Student: The target is cytochrome oxidase assembly factor 4 from Saccharomyces cerevisiae: MSETGETSEYYKQALEEYKEVQEDEDPDVWDTRISKTGCYVENLALQLCHAETGDWRQCFNEMALFRKCWEKNGNRERVSTVDVDGTTSKDSEKKK

The starting nanobody, numbered sequentially, is: EVQLVESGGGLVQPGGSLRLSCAASGRLSSLKMLAWYRQAPGKGRELVAGIYGRVLIKYADSVKGRFTISRDNAKNTLYLQMNSLRPEDTAVYYCAAQSLSSYGGSLSNENDYDYWGQGTLVTVSS

Folding the sequences together gives this model.
């Protein structure tokens, strides 16, 4: 794939929102948690795409950006039996 | 629980302007989606304009360039500025919101909204 984060409209919008979240002295708990993953912008871009289109199948580029970020930051999404701390991972087939 | 109350509706001539307000009883900042919907007589409710998070804004094609959605978190109020009004804009306008605790959503899916106001009537007529 030759696409980059700079070409996604939703990624650009998510960057703008991230800057506002960083300057907000009263961020909500969700924003703080997602920021710690290192993938706030990529996660938000995917959510924005779905919020606007209503169809995750139109969001493959944003999904790819998020997956790349998640792996780059050492986060493992696909643990089929045991989580990091021994908790059981549930399926993630639900659309996001 | 959040309560939403619309105001600002009324009778206006074609080409005129109105500004709708939606006052929230809770914090607007605790709401993930904020939207204006409208329902014309004999029709279903349709999205007019919506905000997801802080930056994503979507308008119905029929109102692009004429209507502007905005919010003021300090006043806990959502606004819809309606310019260049047409007779086909005649409808009851509803304010709607989805909380941050709700799972995902699409701006155009009315079933994704947790809270609804009672509506304010806008009539565009000579």
């Amino acid at each position: 794939m030759s696409e980059t984060g700079e070409t996604s409209e939703y990624y650009k919008q998510a960057l703008e929102e991230y800057k506002e979240v960083q300057e907000d002295e009263d961020p909500d708990v969700w924003d703080t948690r997602i920021s710690k993953t290192g993938c706030y912008v990529e996660n938000l871009a995917l959510q924005l795409c779905h919020a606007e289109t209503g169809d995750w199948r139109q969001c493959f580029n944003e999904m790819a950006l998020f997956r790349k970020c998640w792996e780059k930051n050492g986060n493992r999404e696909r643990v089929s039996t045991v989580d990091v701390d021994g908790t059981t991972s549930k399926d993630s087939e639900k659309k996001k | 629980e959040v309560q939403l109350v619309e105001s600002g509706g009324g009778l206006v001539q074609p080409g005129g302007s109105l500004r709708l307000s939606c006052a929230a009883s809770g914090r607007l900042s605790s709401l993930k989606m904020l939207a204006w919907y409208r329902q014309a007589p004999g029709k279903g409710r349709e999205l007019v304009a919506g905000i997801y998070g802080r930056v994503l804004i979507k308008y119905a094609d029929s109102v692009k360039g004429r209507f502007t959605i905005s919010r003021d978190n300090a006043k806990n109020t959502l606004y819809l500025q309606m310019n260049s009004l047409r007779p086909e804009d005649t409808a009851v306008y509803y304010c709607a919101a989805q909380s941050l605790s709700s799972y995902g959503g699409s701006l155009s899916n009315e079933n994704d909204y947790d809270y609804w106001g009672q509506g304010t009537l806008v009539t565009v007529s000579s």

None of these binders has been made or tested, so all structures and binding effects are predictions.

The first design changes R to S at position 54 and L to T at position 56. What happens?

Tutor: In the binder's CDR2, R54 forms a salt bridge with target D24, lies against E17 and V21, and hydrogen-bonds to E17 through its backbone. L56 rests on target L48 and E52. The design scores far below its parent, the starting nanobody, and has no reliable pose. Losing the charge, the hydrophobic packing or both could be responsible.

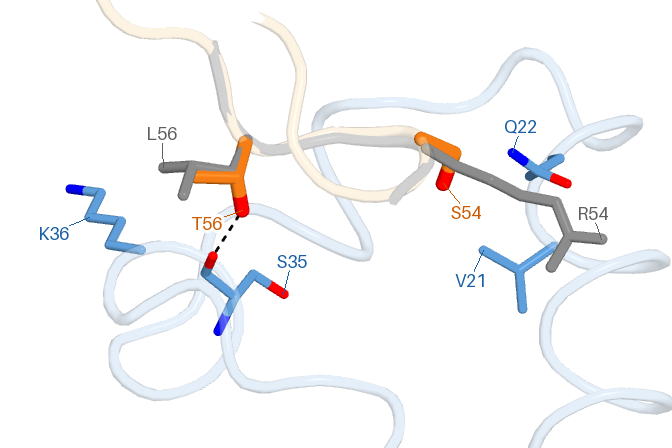
R to S at position 54 and L to T at position 56, with old side chains gray and overlaid on the new pose, new ones orange, and target V21, Q22, S35 and K36 blue. In every panel, a dashed line is a polar contact in that particular model; only those that persist from model to model count as bonds in the text.

Student: What about Y to G at position 103?

Tutor: Y103, in CDR3, has no consistent target contact here. The predicted effect is neutral, so the parent stays. Glycine finds no steady partner either, though binder R27 now touches target D26. The ring appears dispensable.

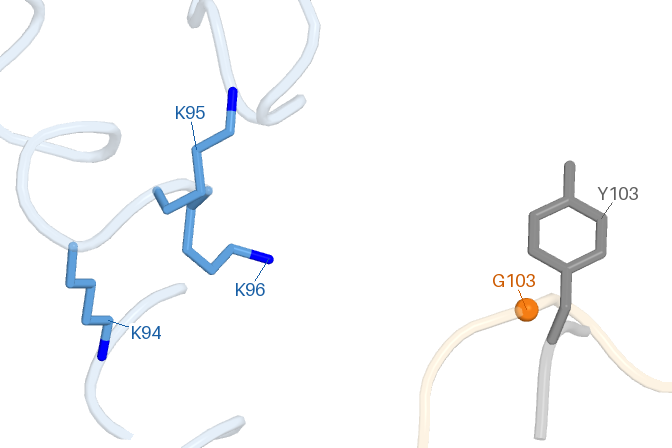
Y to G at position 103, with target K94, K95 and K96.

Student: And G to N at position 53?

Tutor: G53, in CDR2, only grazes target E17. The modelled interaction gets weaker, and the mutation is dropped. The binder cannot be placed with confidence, so no contacts explain the loss.

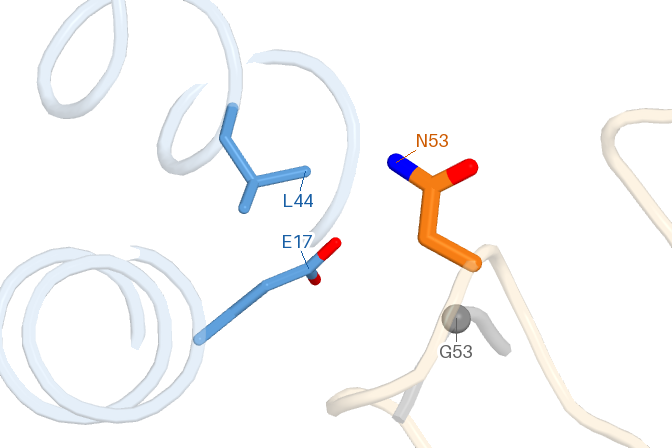
G to N at position 53, with target E17 and L44.

Student: How does L to I at position 107 fare?

Tutor: L107, in CDR3, shares a backbone-to-backbone hydrogen bond with target A51. The design scores about level with the parent and is not kept. Isoleucine retains the bond and packs against A51, while binder R27 and S29 reach target E25, and binder S30 reaches D28. A main-chain bond probably depends little on the side chain.

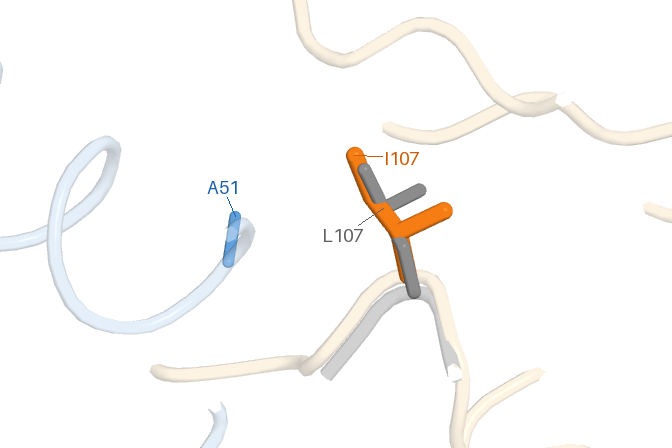
L to I at position 107, with target A51.

Student: What does R to D at position 54 do?

Tutor: It replaces the arginine that contacts target E17, V21 and D24. This design is inferior to the parent by the score, with no dependable pose. A negative side chain is likely repelled by these acidic neighbours.

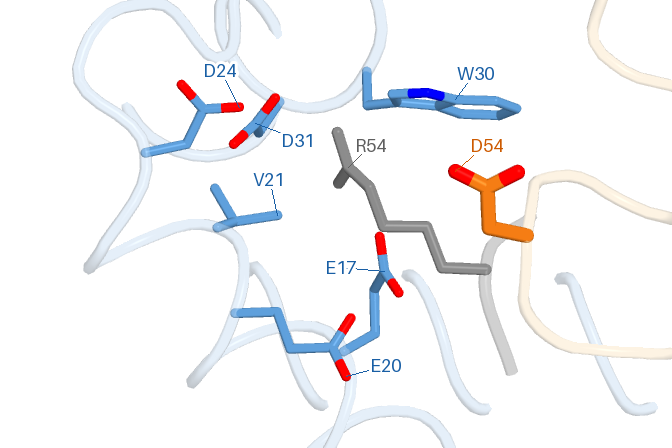
R to D at position 54, with target E17, E20, V21 and D24.

Student: Suppose we pair G to S at position 105 with L to M at position 107?

Tutor: In CDR3, G105 brushes target H50 and A51, and L107 has its backbone bond to A51. The modelled interaction is about as strong as before, and the parent stays. S105 hydrogen-bonds through its backbone to H50 and A51, while M107 keeps the A51 bond and touches target E52. Binder S101 and Y103 gain packing, but binder Y52 loses its packing against target Q47, so the changes may cancel.

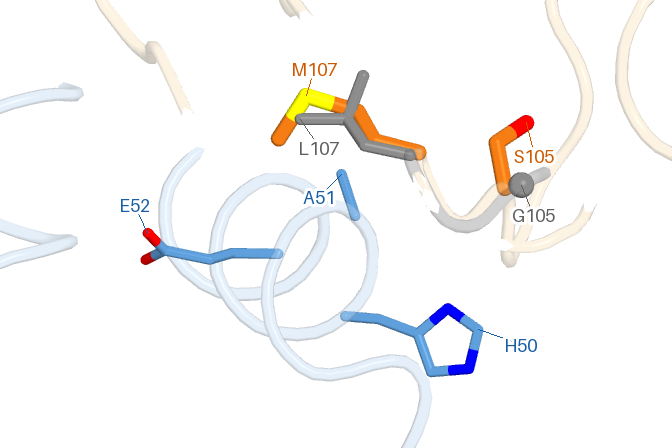
G to S at position 105 and L to M at position 107, with target H50, A51 and E52.

Student: What comes of Y to T at position 52 with L to Y at position 100?

Tutor: Y52, in CDR2, hydrogen-bonds to target Q47 and lies against Q47, L48 and A51. L100, in CDR3, touches target D28. The modelled interface deteriorates sharply from the parent's, leaving no trustworthy pose. Threonine may cover the helix poorly, or tyrosine may crowd position 100; the two cannot be separated.

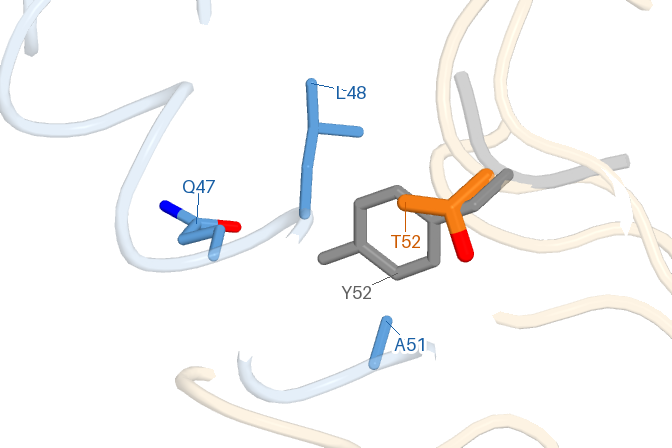
Y to T at position 52, with target Q47, L48 and A51.

Student: And Y to H at position 52, alone?

Tutor: This swaps the ring on target Q47, L48 and A51 for a smaller one. The design roughly ties with the parent, which is retained. Histidine loses Q47 but still covers L48 and A51. Binder K32 gains salt bridges to target D28 and D31, and binder R27 bonds to the backbone of D26. The Q47 hydrogen bond seems replaceable.

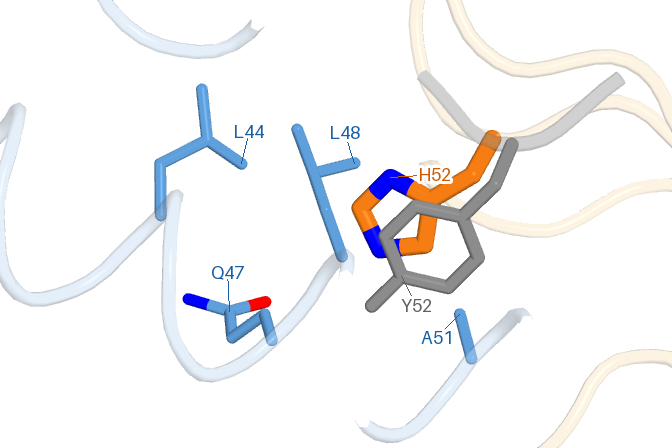
Y to H at position 52, with target L44, Q47, L48 and A51.

Student: How about Y to V at position 52 plus V to R at position 55?

Tutor: Y52 has those same helix contacts, and V55, also in CDR2, sits against target Q13, E16 and E17. There is no clear predicted effect, and neither mutation is kept. The pose shifts, with V52 on target L48 and A51, and R55 touching Q13 and pairing with E20. Binder K32 again bridges to D28 and D31. Covering L48 and A51 may be enough at position 52, although the new salt bridges could be compensating.

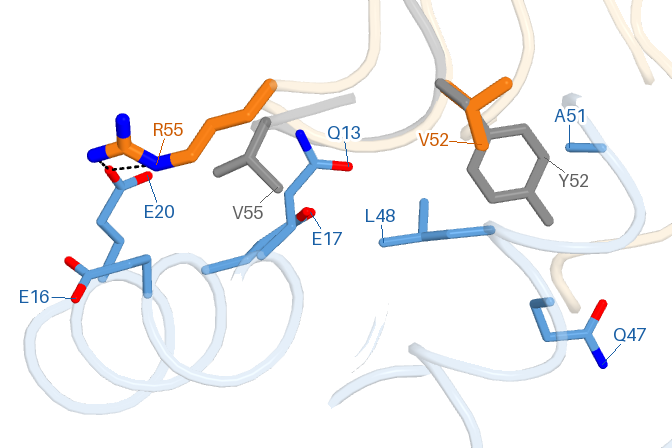
Y to V at position 52 and V to R at position 55, with target Q13, E20, L48 and A51.

Student: What happens with R to K at position 54?

Tutor: The parent's arginine meets target E17, V21 and D24. By the score, the two designs are about equal, so arginine stays. Lysine preserves the E17 backbone bond and the D24 salt bridge, and packs against E17 and E20. Compared with aspartate, this suggests that positive charge matters more than exact shape.

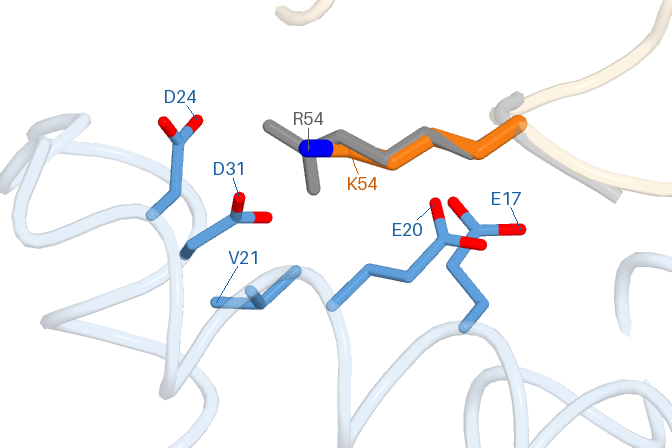
R to K at position 54, with target E17, E20, V21 and D24.

Student: And G to V at position 105?

Tutor: G105 makes only glancing contact with target H50 and A51. The modelled interface holds steady, and the parent is unchanged. Valine's backbone bonds to both residues, and binder R27 engages target D24 and D26. However, binder Y52 loses its bond to Q47 and V55 its packing against E17, perhaps offsetting the gains.

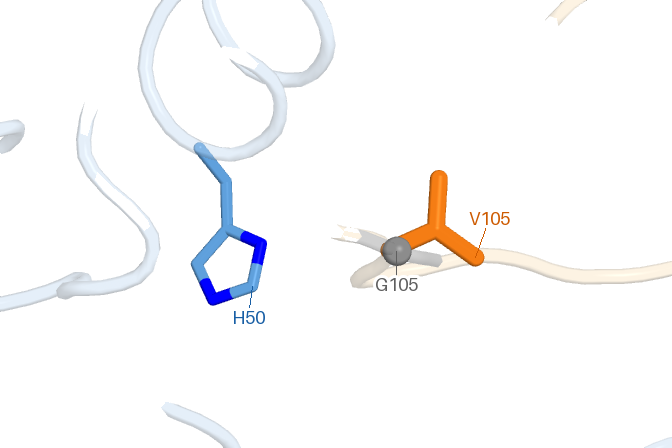
G to V at position 105, with target H50 and the old binder overlaid on the new pose.

Student: What about G to R at position 53?

Tutor: That glycine scarcely reaches target E17. The modelled interaction gets stronger, and this design becomes the parent. R53 packs against target E17, W30 and L44 and forms a salt bridge with D31. Binder V55 adds contacts with target Q13 and L48, and L56 with A51. Since asparagine scores below glycine, added bulk alone seems insufficient. Arginine probably suits the site because its long stem covers hydrophobic surface while its tip meets an acid.

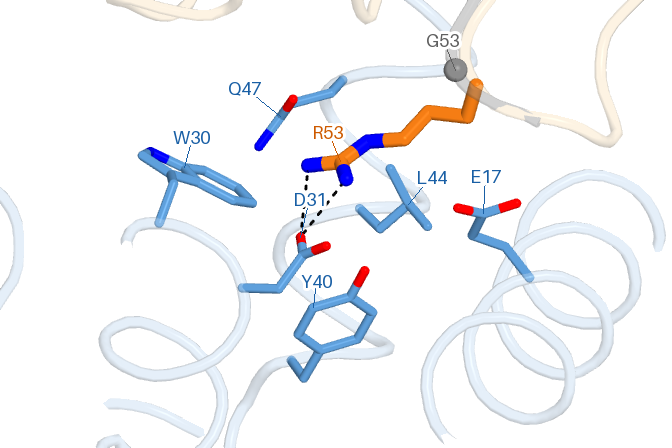
G to R at position 53, with target E17, W30, D31 and L44.

Student: How do K to M at position 32 and Y to P at position 103 fare together?

Tutor: In this parent, K32 of CDR1 forms salt bridges with target D28 and D31. Y103 hydrogen-bonds to target N43 and lies against N43, Q47 and W56. The predicted effect is positive, and both mutations carry forward. M32 packs against target W30, while P103 has no stable contact. Binder R53 gains a salt bridge to D28, and R54 to D28 and D31, both giving up some contact with E17. The arginines may be taking over the acids that lysine releases, but neither mutation can be credited alone.

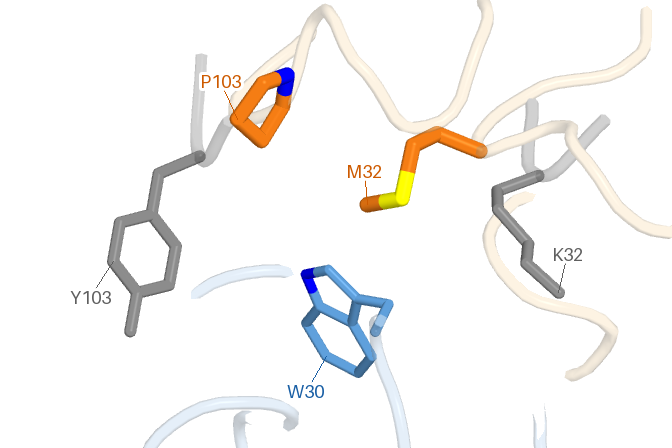
K to M at position 32 and Y to P at position 103, with target W30 and the old binder overlaid on the new pose.

Student: What follows from R to Y at position 54?

Tutor: R54 now pairs with target E17, D28 and D31. The design is far inferior to the parent by the score, and no convincing pose emerges. Uncharged tyrosine presumably cannot make up for those salt bridges.

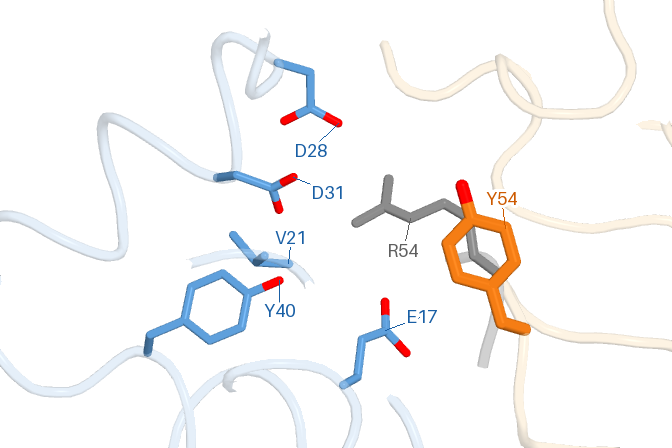
R to Y at position 54, with target E17, V21, D28 and D31.

Student: And S to N at position 106?

Tutor: S106, in CDR3, skims target H50, A51 and G54. The design scores slightly above the parent and replaces it. Asparagine settles against target G54, and binder R27 gains a hydrogen bond to the backbone of target D26. The longer side chain may fit this edge a little more closely.

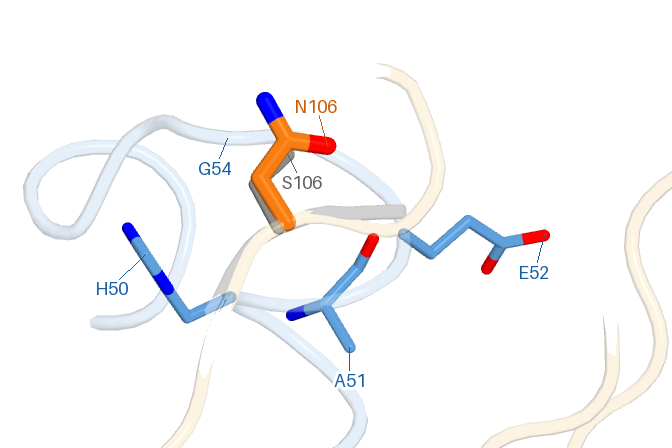
S to N at position 106, with target H50, A51, E52 and G54.

Student: What about R to K at position 53 with R to L at position 54?

Tutor: Both arginines pair with target D28 and D31; R53 also covers W30 and L44, and R54 also pairs with E17. The modelled interaction gets much weaker, so the parent stays. K53 bridges to E17, D28 and D31 and touches W30, but not L44. L54 has only packing and a backbone bond with E17. New backbone bonds appear elsewhere, while binder R27 loses its bond to D26 and V55 leaves L48. Losing the charge at position 54 is a likely cause, though the lysine may contribute.

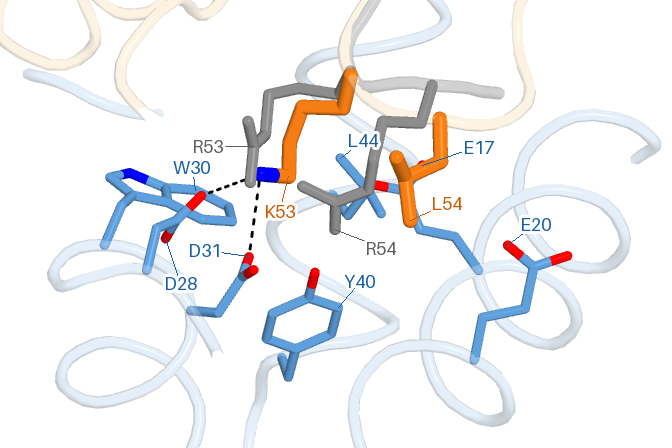
R to K at position 53 and R to L at position 54, with target E17, D28, W30, D31 and L44.

Student: Which design is best overall?

Tutor: It combines K to M at position 32, G to R at position 53, Y to P at position 103 and S to N at position 106. It scores far above the start, with moderate confidence in its predicted interface.

Its sequence is: EVQLVESGGGLVQPGGSLRLSCAASGRLSSLMMLAWYRQAPGKGRELVAGIYRRVLIKYADSVKGRFTISRDNAKNTLYLQMNSLRPEDTAVYYCAAQSLSSPGGNLSNENDYDYWGQGTLVTVSS

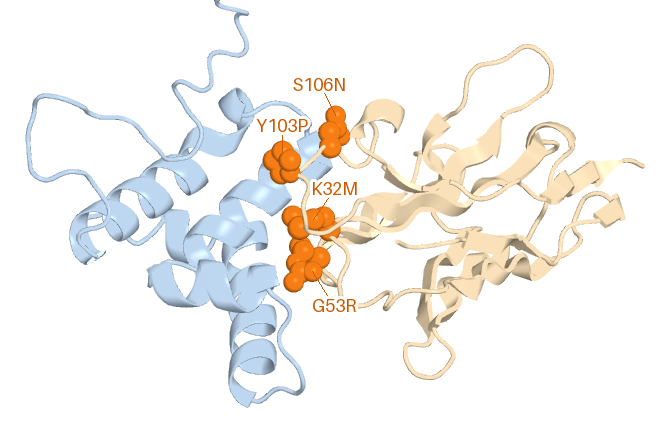
The final complex, with the target pale blue, the binder pale orange and side chains that differ from the start as orange spheres.

Student: So what does this target want from a binder?

Tutor: The predictions favor a positively charged CDR2 facing target E17, D28 and D31. That means arginine at position 53, where it also covers W30 and L44, and a positive residue at 54, where lysine matches arginine in the starting design. Alongside them, binder Y52, V55 and L56 supply nonpolar surface over target L48 and A51, with some freedom at 52.

Around that core, binder M32 and L100 lie against target W30, and N106 adds a small gain at target G54. Position 107 bonds through its backbone and accepts several hydrophobic side chains, while 103 needs no aromatic ring.

The predictions disfavor asparagine at 53, threonine at 52 combined with tyrosine at 100 and, most consistently, a neutral or acidic residue at 54.